# Substitutions in a minibinder against an ECF-subfamily sigma-70 factor

The target is the RNA polymerase sigma-70 factor (ECF subfamily) from Harryflintia acetispora.

Target sequence: MKQEINGENFLGALRRQDERALDYLVEHYAGLIRSVVSRKLYALPAWQEDCQNDILYEVWKNAKRFDGERCSFEGWVAAIARCRCVDYLRRYLDGRSSSLDGLEPEPAADDSTLRAEAREELESLLGCLNERDRELFLCYYLGGEDVDSLSKRSGLRPAAVYNRLSRGRRRLRRLYESGNQEE

Starting binder sequence: MTLAEMEARAERDLRNSQEFLPLISGLFKQRRRREGDTEEINHKAVPVLVILERTVRKRRRILEEVRAR

Co-folded model of the target and the binder:
């Protein structure tokens, strides 16, 4: 009979890259990994599984580098998980500057916390717009509201709503272009 | 509104959203360069881009529905 992987022989087996230690790693540390990933990548639920798999692979690949004198194995796995999540966030942000052609599967239903945070942060970028135009931008772009709804609430005709949106976009584009001239 | 007018508006709304997303992404990138590329800054930008992407997808679906009529 093969000896089962247990808490006493797990790290040794993992360092030797024994495939039986991988099953133990998944069974006993997937919860920790999932906890870190779900918290750090809460806005990107479609990416969490790939990130979790990358973390498992990194732990597996780098097991010989684990130094139990400096930290616990749990602490080391958590540190790897946090670093991988940061890399995922940066990768998402870098990928959004160019195109929508490689769109990911749609996220789950709306999250009111996510929308509240998005509103606050986008509003901080719209400082060059007056308060009325900022509200139109937030409703139109984040809220996805149609122009007829915005027209009724604002008292503006639909054409005037579109004109304000267009002028505001030009102002934001000029801000962006002036920031790119700095080197 | 006629069907042609509905389609033109849906096309305009989709185009507006498609143009806005990379503009905002670029402004966040400039902010990261000025203020440092920290975990906190990355976390604050991501909700905005996720929601803006959802608006693009919604408006794409609206345009597809109008064209299917």
């Amino acid at each position: 009979m093969k000896q089962e992987i247990n808490g006493e022989n797990f790290l040794g087996a993992l360092r030797r890259q024994d495939e039986r230690a991988l099953d133990y790693l998944v069974e006993h540390y997937a919860g920790l990994i999932r906890s870190v990933v779900s918290r750090k990548l809460y806005a990107l639920p479609a990416w969490q599984e790939d990130c979790q798999n990358d973390i498992l692979y990194e732990v597996w690949k780098n097991a010989k580098r684990f130094d139990g004198e400096r930290c616990s194995f749990e602490g080391w796995v958590a540190a790897i998980a946090r670093c991988r999540c940061v890399d995922y966030l940066r990768r998402y942000l870098d990928g959004r500057s160019s195109s929508l052609d490689g769109l990911e599967p749609e996220p789950a239903a709306d999250d009111s916390t996510l929308r509240a945070e998005a509103r606050e942060e986008l509003e901080s970028l719209l400082g060059c717009l007056n308060e009325r135009d900022r509200e139109l931008f937030l409703c139109y772009y984040l809220g996805g509201e149609d122009v007829d709804s915005l027209s009724k609430r604002s008292g503006l005709r639909p054409a005037a709503v579109y004109n304000r949106l267009s002028r505001g976009r030009r102002r934001l584009r000029r801000l962006y272009e002036s920031g790119n001239q700095e080197e | 509104m006629t069907l042609a007018e509905m389609e033109a508006r849906a096309e305009r709304d989709l185009r507006n959203s498609q143009e806005f997303l990379p503009l905002i992404s670029g402004l966040f990138k400039q902010r990261r360069r000025r203020e440092g590329d920290t975990e906190e800054i990355n976390h604050k930008a991501v909700p905005v881009l996720v929601i803006l992407e959802r608006t693009v997808r919604k408006r794409r679906r609206i345009l597809e529905e109008v064209r299917a009529r």

All structures and effects on binding described here are computed predictions, not laboratory measurements.

## Asn16Asp/Phe28Leu

In the binder's first helix, Asn16 hydrogen-bonds to target Tyr140 and Arg169, while Phe28 rests against target Glu121 and Leu125. The variant ranks level with the starting design, which remains the template for the next step. Asp16 forms a salt bridge with Arg169 but leaves Tyr140, suggesting an even exchange. The smaller Leu28 keeps the phenylalanine's partners.

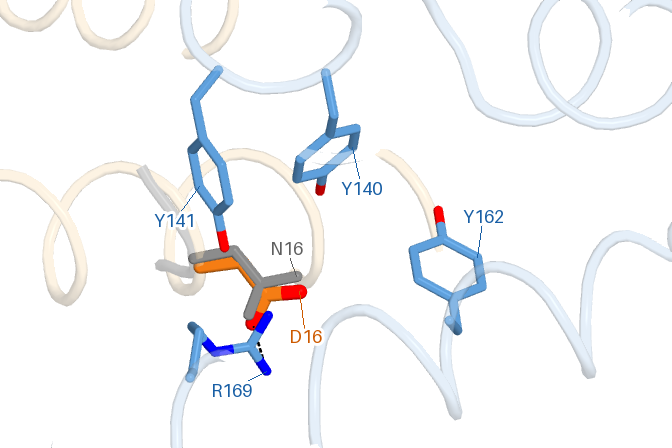
Asn16Asp near target Tyr140 and Arg169, with the old side chain gray, the new one orange and target residues blue. Each close-up shows one of several predicted models, with close polar atoms joined by dashes; the text counts only contacts that most of the models share.

## Leu23Glu/Leu27Met

Both leucines belong to the first helix, Leu23 contacting target Leu172, Arg173 and Tyr176, and Leu27 target Leu175 and Tyr176. No change in binding is predicted. Glu23 pairs with target Arg169 and Arg173, and Met27 lies against Leu172 and Tyr176. The salt bridges may only repay the loss of nonpolar contact.

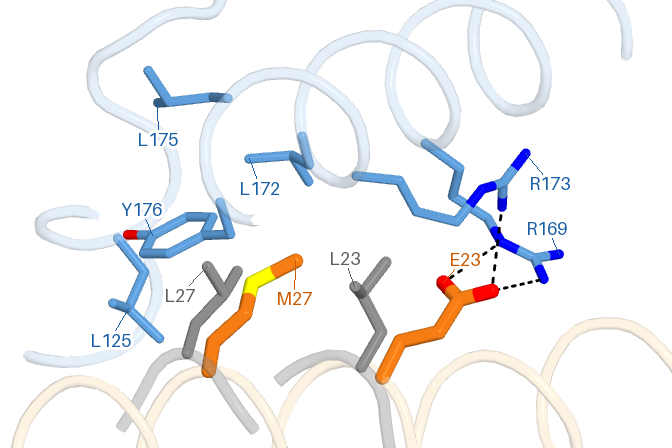
Leu23Glu/Leu27Met with target Arg169, Leu172, Arg173 and Tyr176.

## Leu23Met/Arg59Lys

This step revisits binder Leu23 and alters Arg59 in the second helix, which hydrogen-bonds to the backbone of target Tyr140 and Glu145. The pair is computed to be neutral. Met23 stays nonpolar, trading target Tyr176 for Arg169. Lys59 keeps the charge but only grazes Tyr140, so the arginine's hydrogen bonds appear dispensable here.

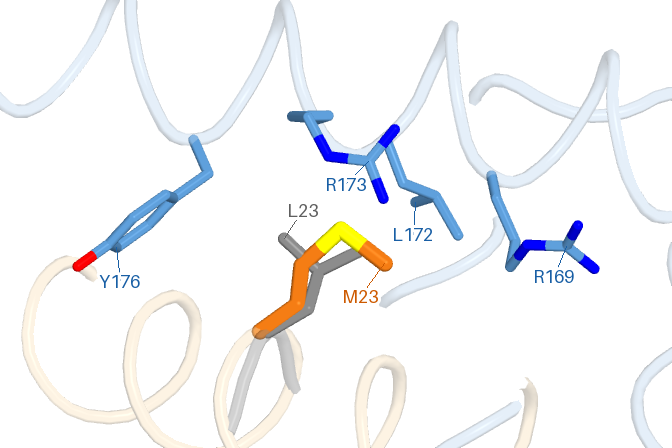
Leu23Met with target Arg169, Leu172, Arg173 and Tyr176.

## Arg12Phe/Arg59Trp

Aromatic residues replace binder Arg12, which leans on target Tyr162 from the first helix, and Arg59, with its bonds to the target backbone. The ranking holds steady. Phe12 retains Tyr162, suggesting that this contact needs no charge, while Trp59 abandons the hydrogen bonds and settles against target Asp146.

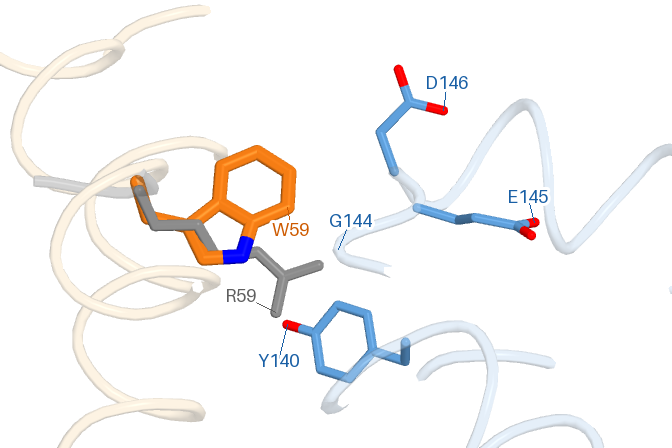
Arg59Trp with target Tyr140, Gly144, Glu145 and Asp146.

## Ile24Leu/Arg31Leu

In the first helix, Ile24 touches target Leu122, and Arg31 makes a salt bridge with target Glu121 and a hydrogen bond with Ser124. Predicted binding is unaltered. Leu24 preserves the nonpolar contact, as an isomer might, whereas Leu31 finds no lasting partner. The polar links of Arg31 probably contribute little.

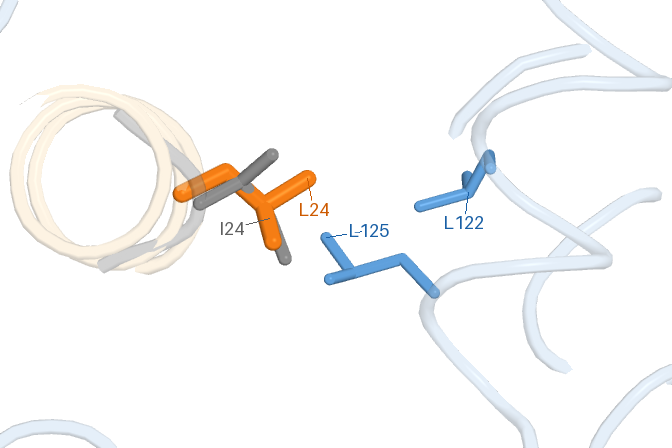
Ile24Leu with target Leu122 and Leu125.

## Glu39Asp/Pro47Leu

The second helix carries Glu39, which pairs with target Lys40 and touches Val86, and Pro47, which sits against target Leu114, Glu117 and Ala118. This variant ranks alongside the template. Asp39 keeps only the salt bridge. Leu47 reaches target Tyr42 and Ala43, but binder Ile51 loses target Leu114 and Arg115, so the added bulk may simply redistribute contact.

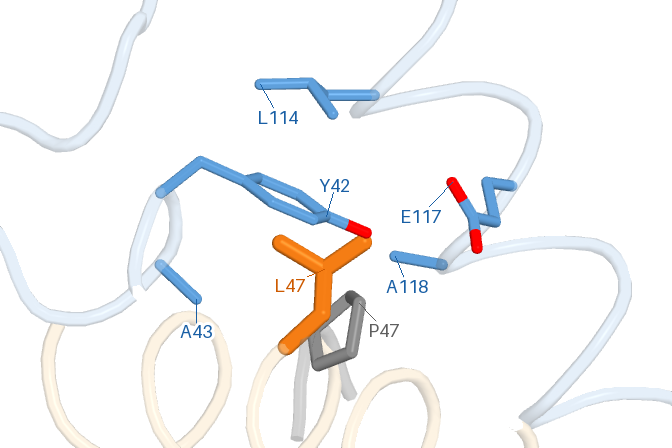
Pro47Leu with target Tyr42, Ala43, Leu114 and Ala118.

## Leu27Tyr/His43Gln

Binder Leu27 meets target Leu175 and Tyr176, and His43, in the second helix, meets target Lys40 and Leu89. Together the substitutions are predicted to improve binding, and the variant becomes the template.

Tyr27 spans target Leu125 and Tyr176, and binder Ile24 also gains Leu125, although binder Gln30 loses Tyr176. Gln43 keeps Leu89 and hydrogen-bonds to the backbone of Lys40. A broad ring may cover the nonpolar surface between target helices better than leucine or methionine, but the glutamine could equally be responsible.

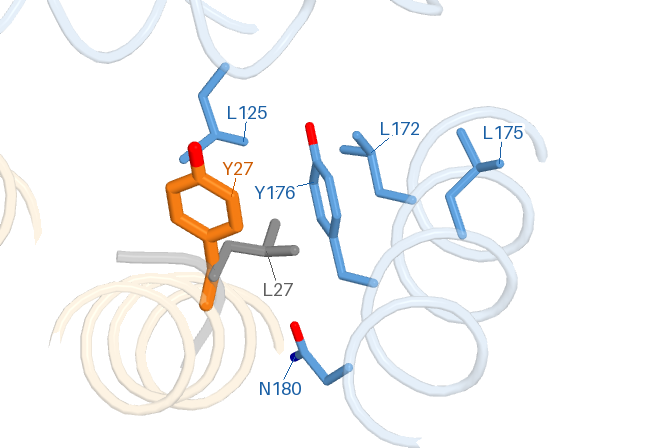
Leu27Tyr with target Leu125, Leu175 and Tyr176.

## Ile51Ala/Arg59Thr

Two side chains in the second helix are shortened: Ile51, which contacts target Leu114, Arg115, Ala118 and Leu142, and Arg59, bonded to the target backbone. The computed effect is negligible. Ala51 retains only Leu114, and Thr59 has no stable partner. Binder Val50 picks up Leu114, but the contacts do not fully explain this tolerance.

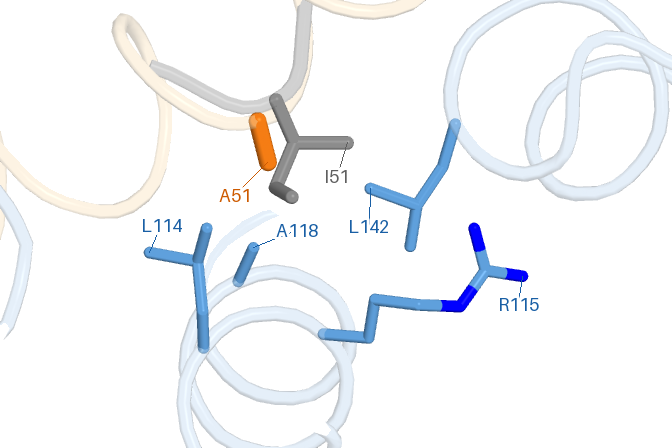
Ile51Ala with target Leu114, Arg115, Ala118 and Leu142.

## Asn42Asp/Arg54Met

On the second helix, Asn42 lies against target Leu89 and Leu93, while Arg54 pairs with target Asp111 close to the like-charged Arg115. The design ranks neither better nor worse. Asp42 gains a salt bridge to target Arg90 but loses Leu89, and Met54 turns to target Pro107. Removing the charge at 54 ends both an attraction and a repulsion, which may cancel.

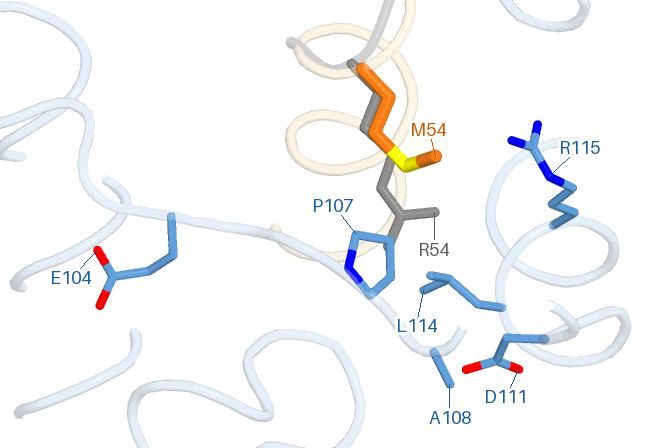
Arg54Met with target Pro107, Asp111 and Arg115.

## Asp13Gln/Glu53Thr

Asp13 in the first helix hydrogen-bonds to target Tyr140 and Tyr162. Glu53 in the second hydrogen-bonds to target Tyr92 and forms a salt bridge with Arg96. Replacing both is computed to be unfavorable, so the template is kept.

Gln13 leaves the tyrosines for the backbone of target Gly144, and Thr53 holds only a hydrogen bond to Arg96. Nearby, binder Arg9, Arg12 and Asn16 lose their respective links to target Asp148, Tyr162 and Arg169. This wider disruption suggests that Asp13 organizes a polar network, though its role is not separated from that of Glu53.

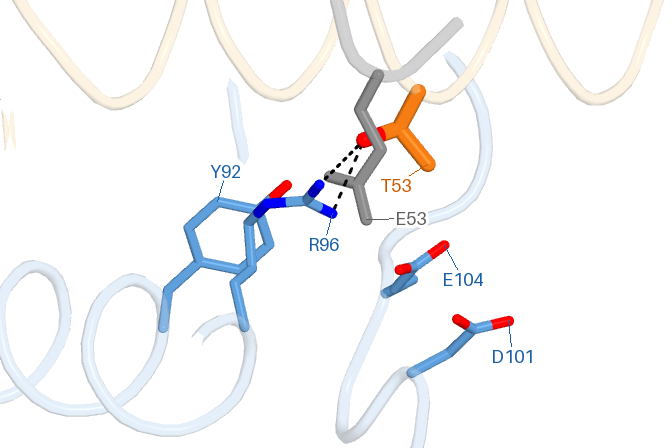
Glu53Thr with target Tyr92 and Arg96.

## Leu23Ala/Arg54Asp

Binder Leu23, now against target Leu172 and Arg173, is truncated, and the charge of Arg54, between target Asp111 and Arg115, is reversed. The prediction shows no appreciable change. Ala23 touches target Glu177 and hydrogen-bonds to it through its own backbone, while Asp54 pairs with Arg115. With both charges on offer, the target apparently accommodates either at position 54.

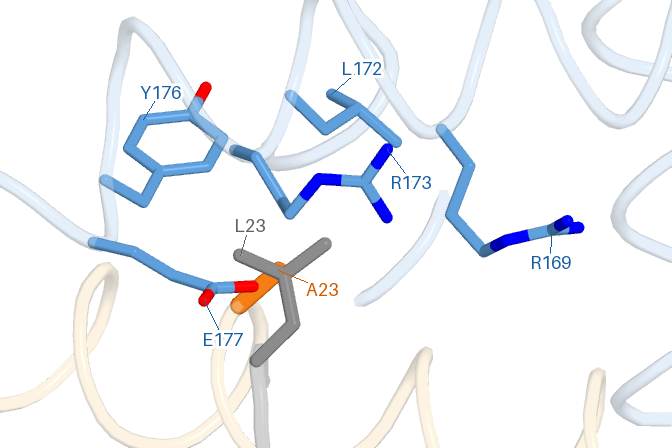
Leu23Ala with target Leu172, Arg173 and Glu177.

## Ser25Ala/Arg59Thr

Ser25 in the first helix only brushes target Arg96, whereas binder Arg59 bonds to the backbone of target Tyr140 and Glu145. The combination is predicted to impair binding and is set aside. Ala25 contacts target Arg96 and Ser97, and Thr59 again lacks a partner. Because Arg59Thr is tolerated alongside Ile51Ala, the penalty may come from Ala25 or from this particular pairing; the contacts leave it unexplained.

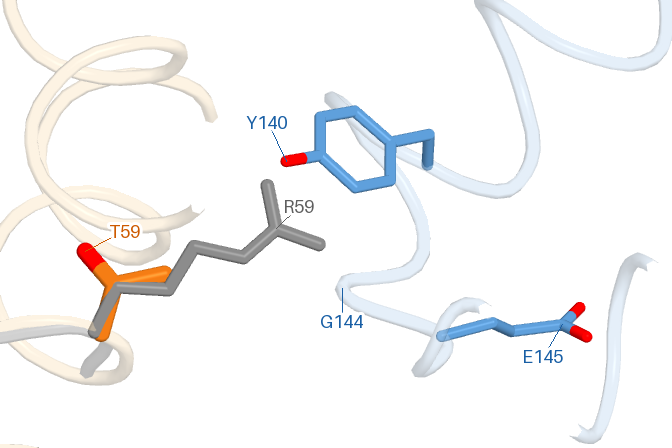
Arg59Thr with target Tyr140, Gly144 and Glu145.

## Asn42Leu/Pro47Thr

Binder Asn42 faces target Leu89 and Leu93, and Pro47 faces target Leu114, Glu117 and Ala118. With both replaced, the design ranks better and is carried forward as the template.

Each new residue keeps its predecessor's partners, while binder Gln30 regains target Tyr176 and Phe28 loses target Glu121 and Leu125. Leucine plausibly suits the target's leucines better than asparagine or aspartate does. Threonine restores a backbone amide hydrogen to the helix, although Pro47Leu does so too without a predicted gain in its own pairing. Neither substitution can be credited alone.

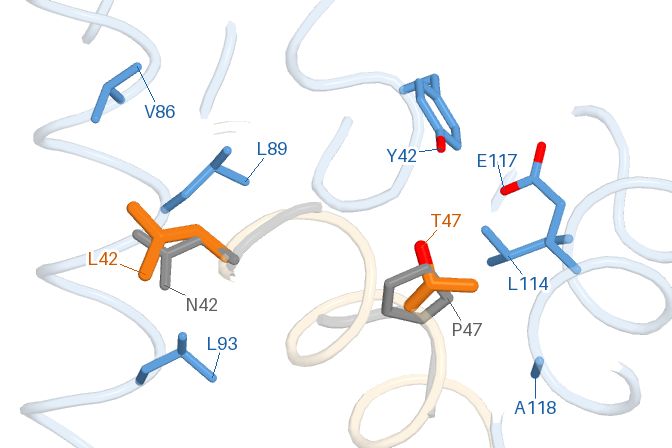
Asn42Leu/Pro47Thr with target Leu89, Leu93, Leu114, Glu117 and Ala118.

## Leu49Ile/Glu53Arg

In the second helix, Leu49 rests on target Arg96, and Glu53 engages both Arg96 and Tyr92. The substitutions are computed to make little difference. Ile49 only skims target Tyr92 and Leu93. Arg53 forfeits the salt bridge but lies along Tyr92 and still hydrogen-bonds to it, which suggests that a negative charge is not essential here.

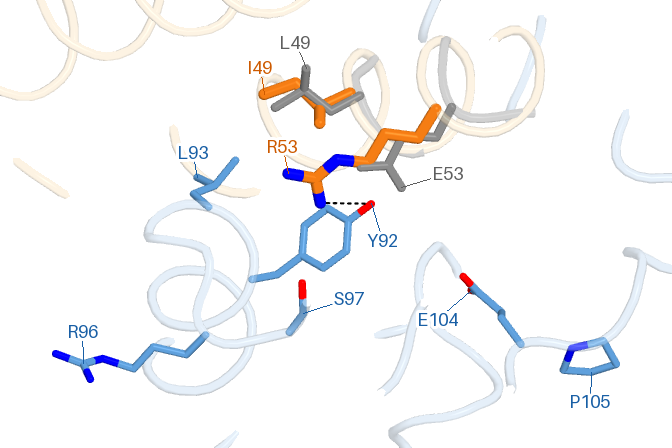
Leu49Ile/Glu53Arg with target Tyr92, Leu93 and Arg96.

## Arg32Val/Leu49Met

Arg32 in the first helix touches target Leu93 and pairs with Asp94 near the like-charged Arg90, while binder Leu49 contacts target Arg96. Predicted binding stays level. Val32 has no persistent contact, and the flexible Met49 reaches both Leu93 and Arg96. The arginine's mixed electrostatic surroundings may make it inexpensive to lose.

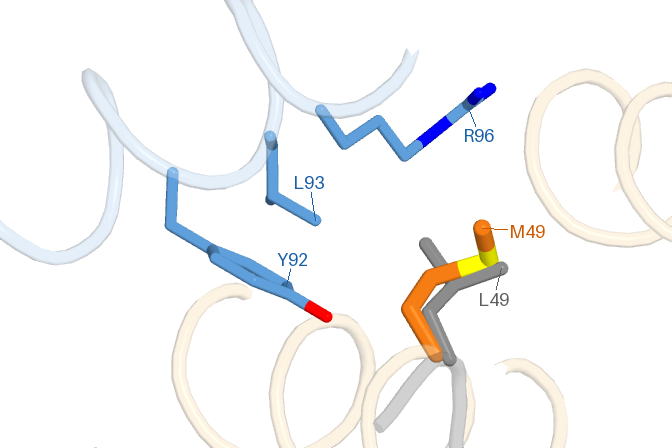
Leu49Met with target Leu93 and Arg96.

## Ala45Gly/Arg54Lys

This step alters Ala45, which touches target Leu93 from the second helix, and binder Arg54, the partner of target Asp111. The result ranks on a par with the template. Gly45 scarcely reaches Leu93, while Lys54 preserves the salt bridge and adds target Pro107. Any cost of placing glycine in the helix seems small or offset.

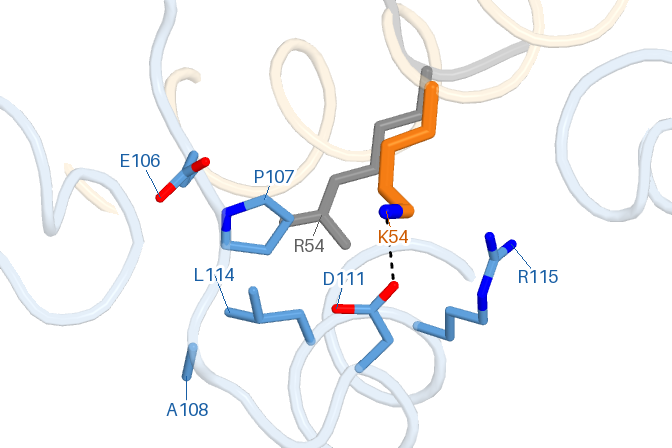
Arg54Lys with target Pro107, Asp111 and Arg115.

## Leu23Thr/Thr55Ala

Binder Leu23 now contacts target Arg169, Arg173 and Glu177, and Thr55 in the second helix lies against target Tyr141, hydrogen-bonding to its backbone. The pair is computed to be neither favorable nor unfavorable. Thr23 hydrogen-bonds to Glu177 and touches target Leu172, Arg173 and Tyr176, while Ala55 makes only marginal contact with Tyr141. A hydroxyl gained at one site may balance that lost at the other.

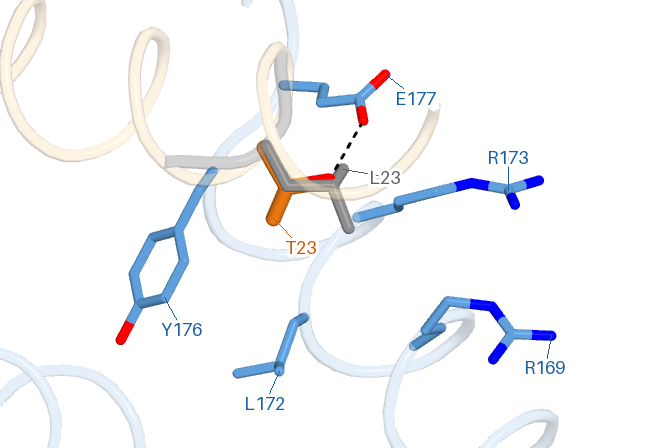
Leu23Thr with target Leu172, Arg173, Tyr176 and Glu177.

## Ile51Leu/Lys58Asn

Along the second helix, Ile51 nestles among target Leu114, Arg115, Ala118 and Leu142, and Lys58 hydrogen-bonds to the backbone of target Gly144. The ranking does not move, and the template stands. Leu51 keeps all its predecessor's partners except Ala118, while the shorter Asn58 disengages. The lysine's bond is probably of minor value.

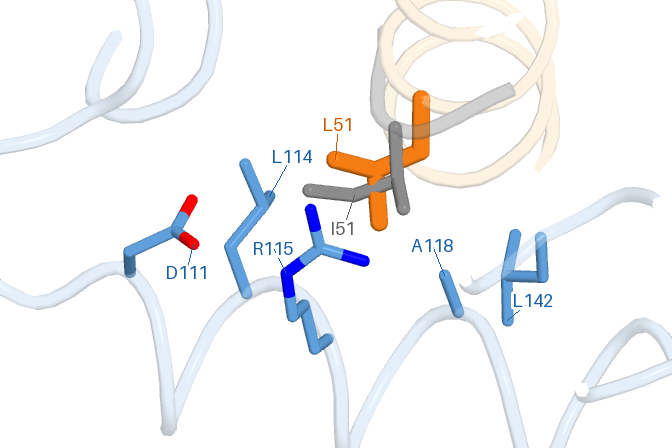
Ile51Leu with target Leu114, Arg115, Ala118 and Leu142.

## What the target wants from a binder

The best design carries Leu27Tyr/Asn42Leu/His43Gln/Pro47Thr. It ranks far better than the starting design, and its interface is predicted with confidence.

Final binder sequence: MTLAEMEARAERDLRNSQEFLPLISGYFKQRRRREGDTEEILQKAVTVLVILERTVRKRRRILEEVRAR

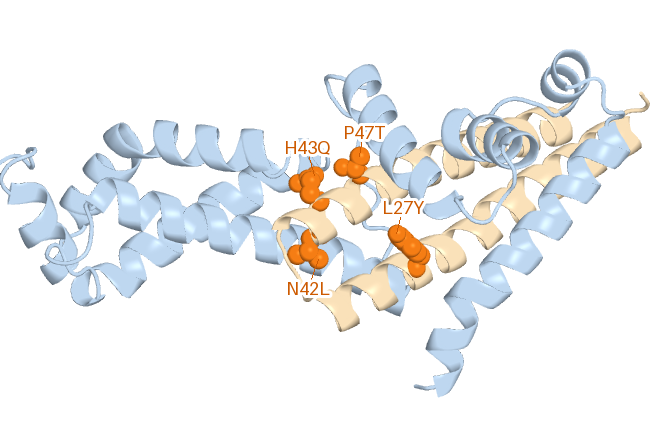
The final complex, with the target pale blue, the binder pale orange and side chains that differ from the start as orange spheres.

The predictions favor nonpolar coverage by both binder helices. In the first, an aromatic Tyr27 bridges target Leu125 and Tyr176. In the second, an aliphatic Leu42 covers target Leu89 and Leu93, and a compact Thr47 fits against target Leu114, Glu117 and Ala118. The polar Gln43 accompanies them, ending up against target Tyr42. These residues arrive in pairs, so their individual contributions are unknown.

The nonpolar binder residues Phe20, Val46 and Leu52 also carry the modelled interface, though they are never varied. Phe20 meets target Leu122, Phe137 and Tyr141, Val46 meets Leu44, Leu89, Tyr92 and Leu93, and Leu52 meets Tyr141 and Leu142.

Among polar contacts, the predictions favor keeping binder Asp13, a short hydrogen-bond acceptor for target Tyr140 and Tyr162, and a long polar side chain at 53 that reaches target Tyr92. Binder positions 23 and 54 accept varied chemistry, and new salt bridges from 16, 23, 42 or 54 bring no predicted gain in the pairs tried. The combinations to avoid are Asp13Gln/Glu53Thr and Ser25Ala/Arg59Thr, both predicted to impair binding.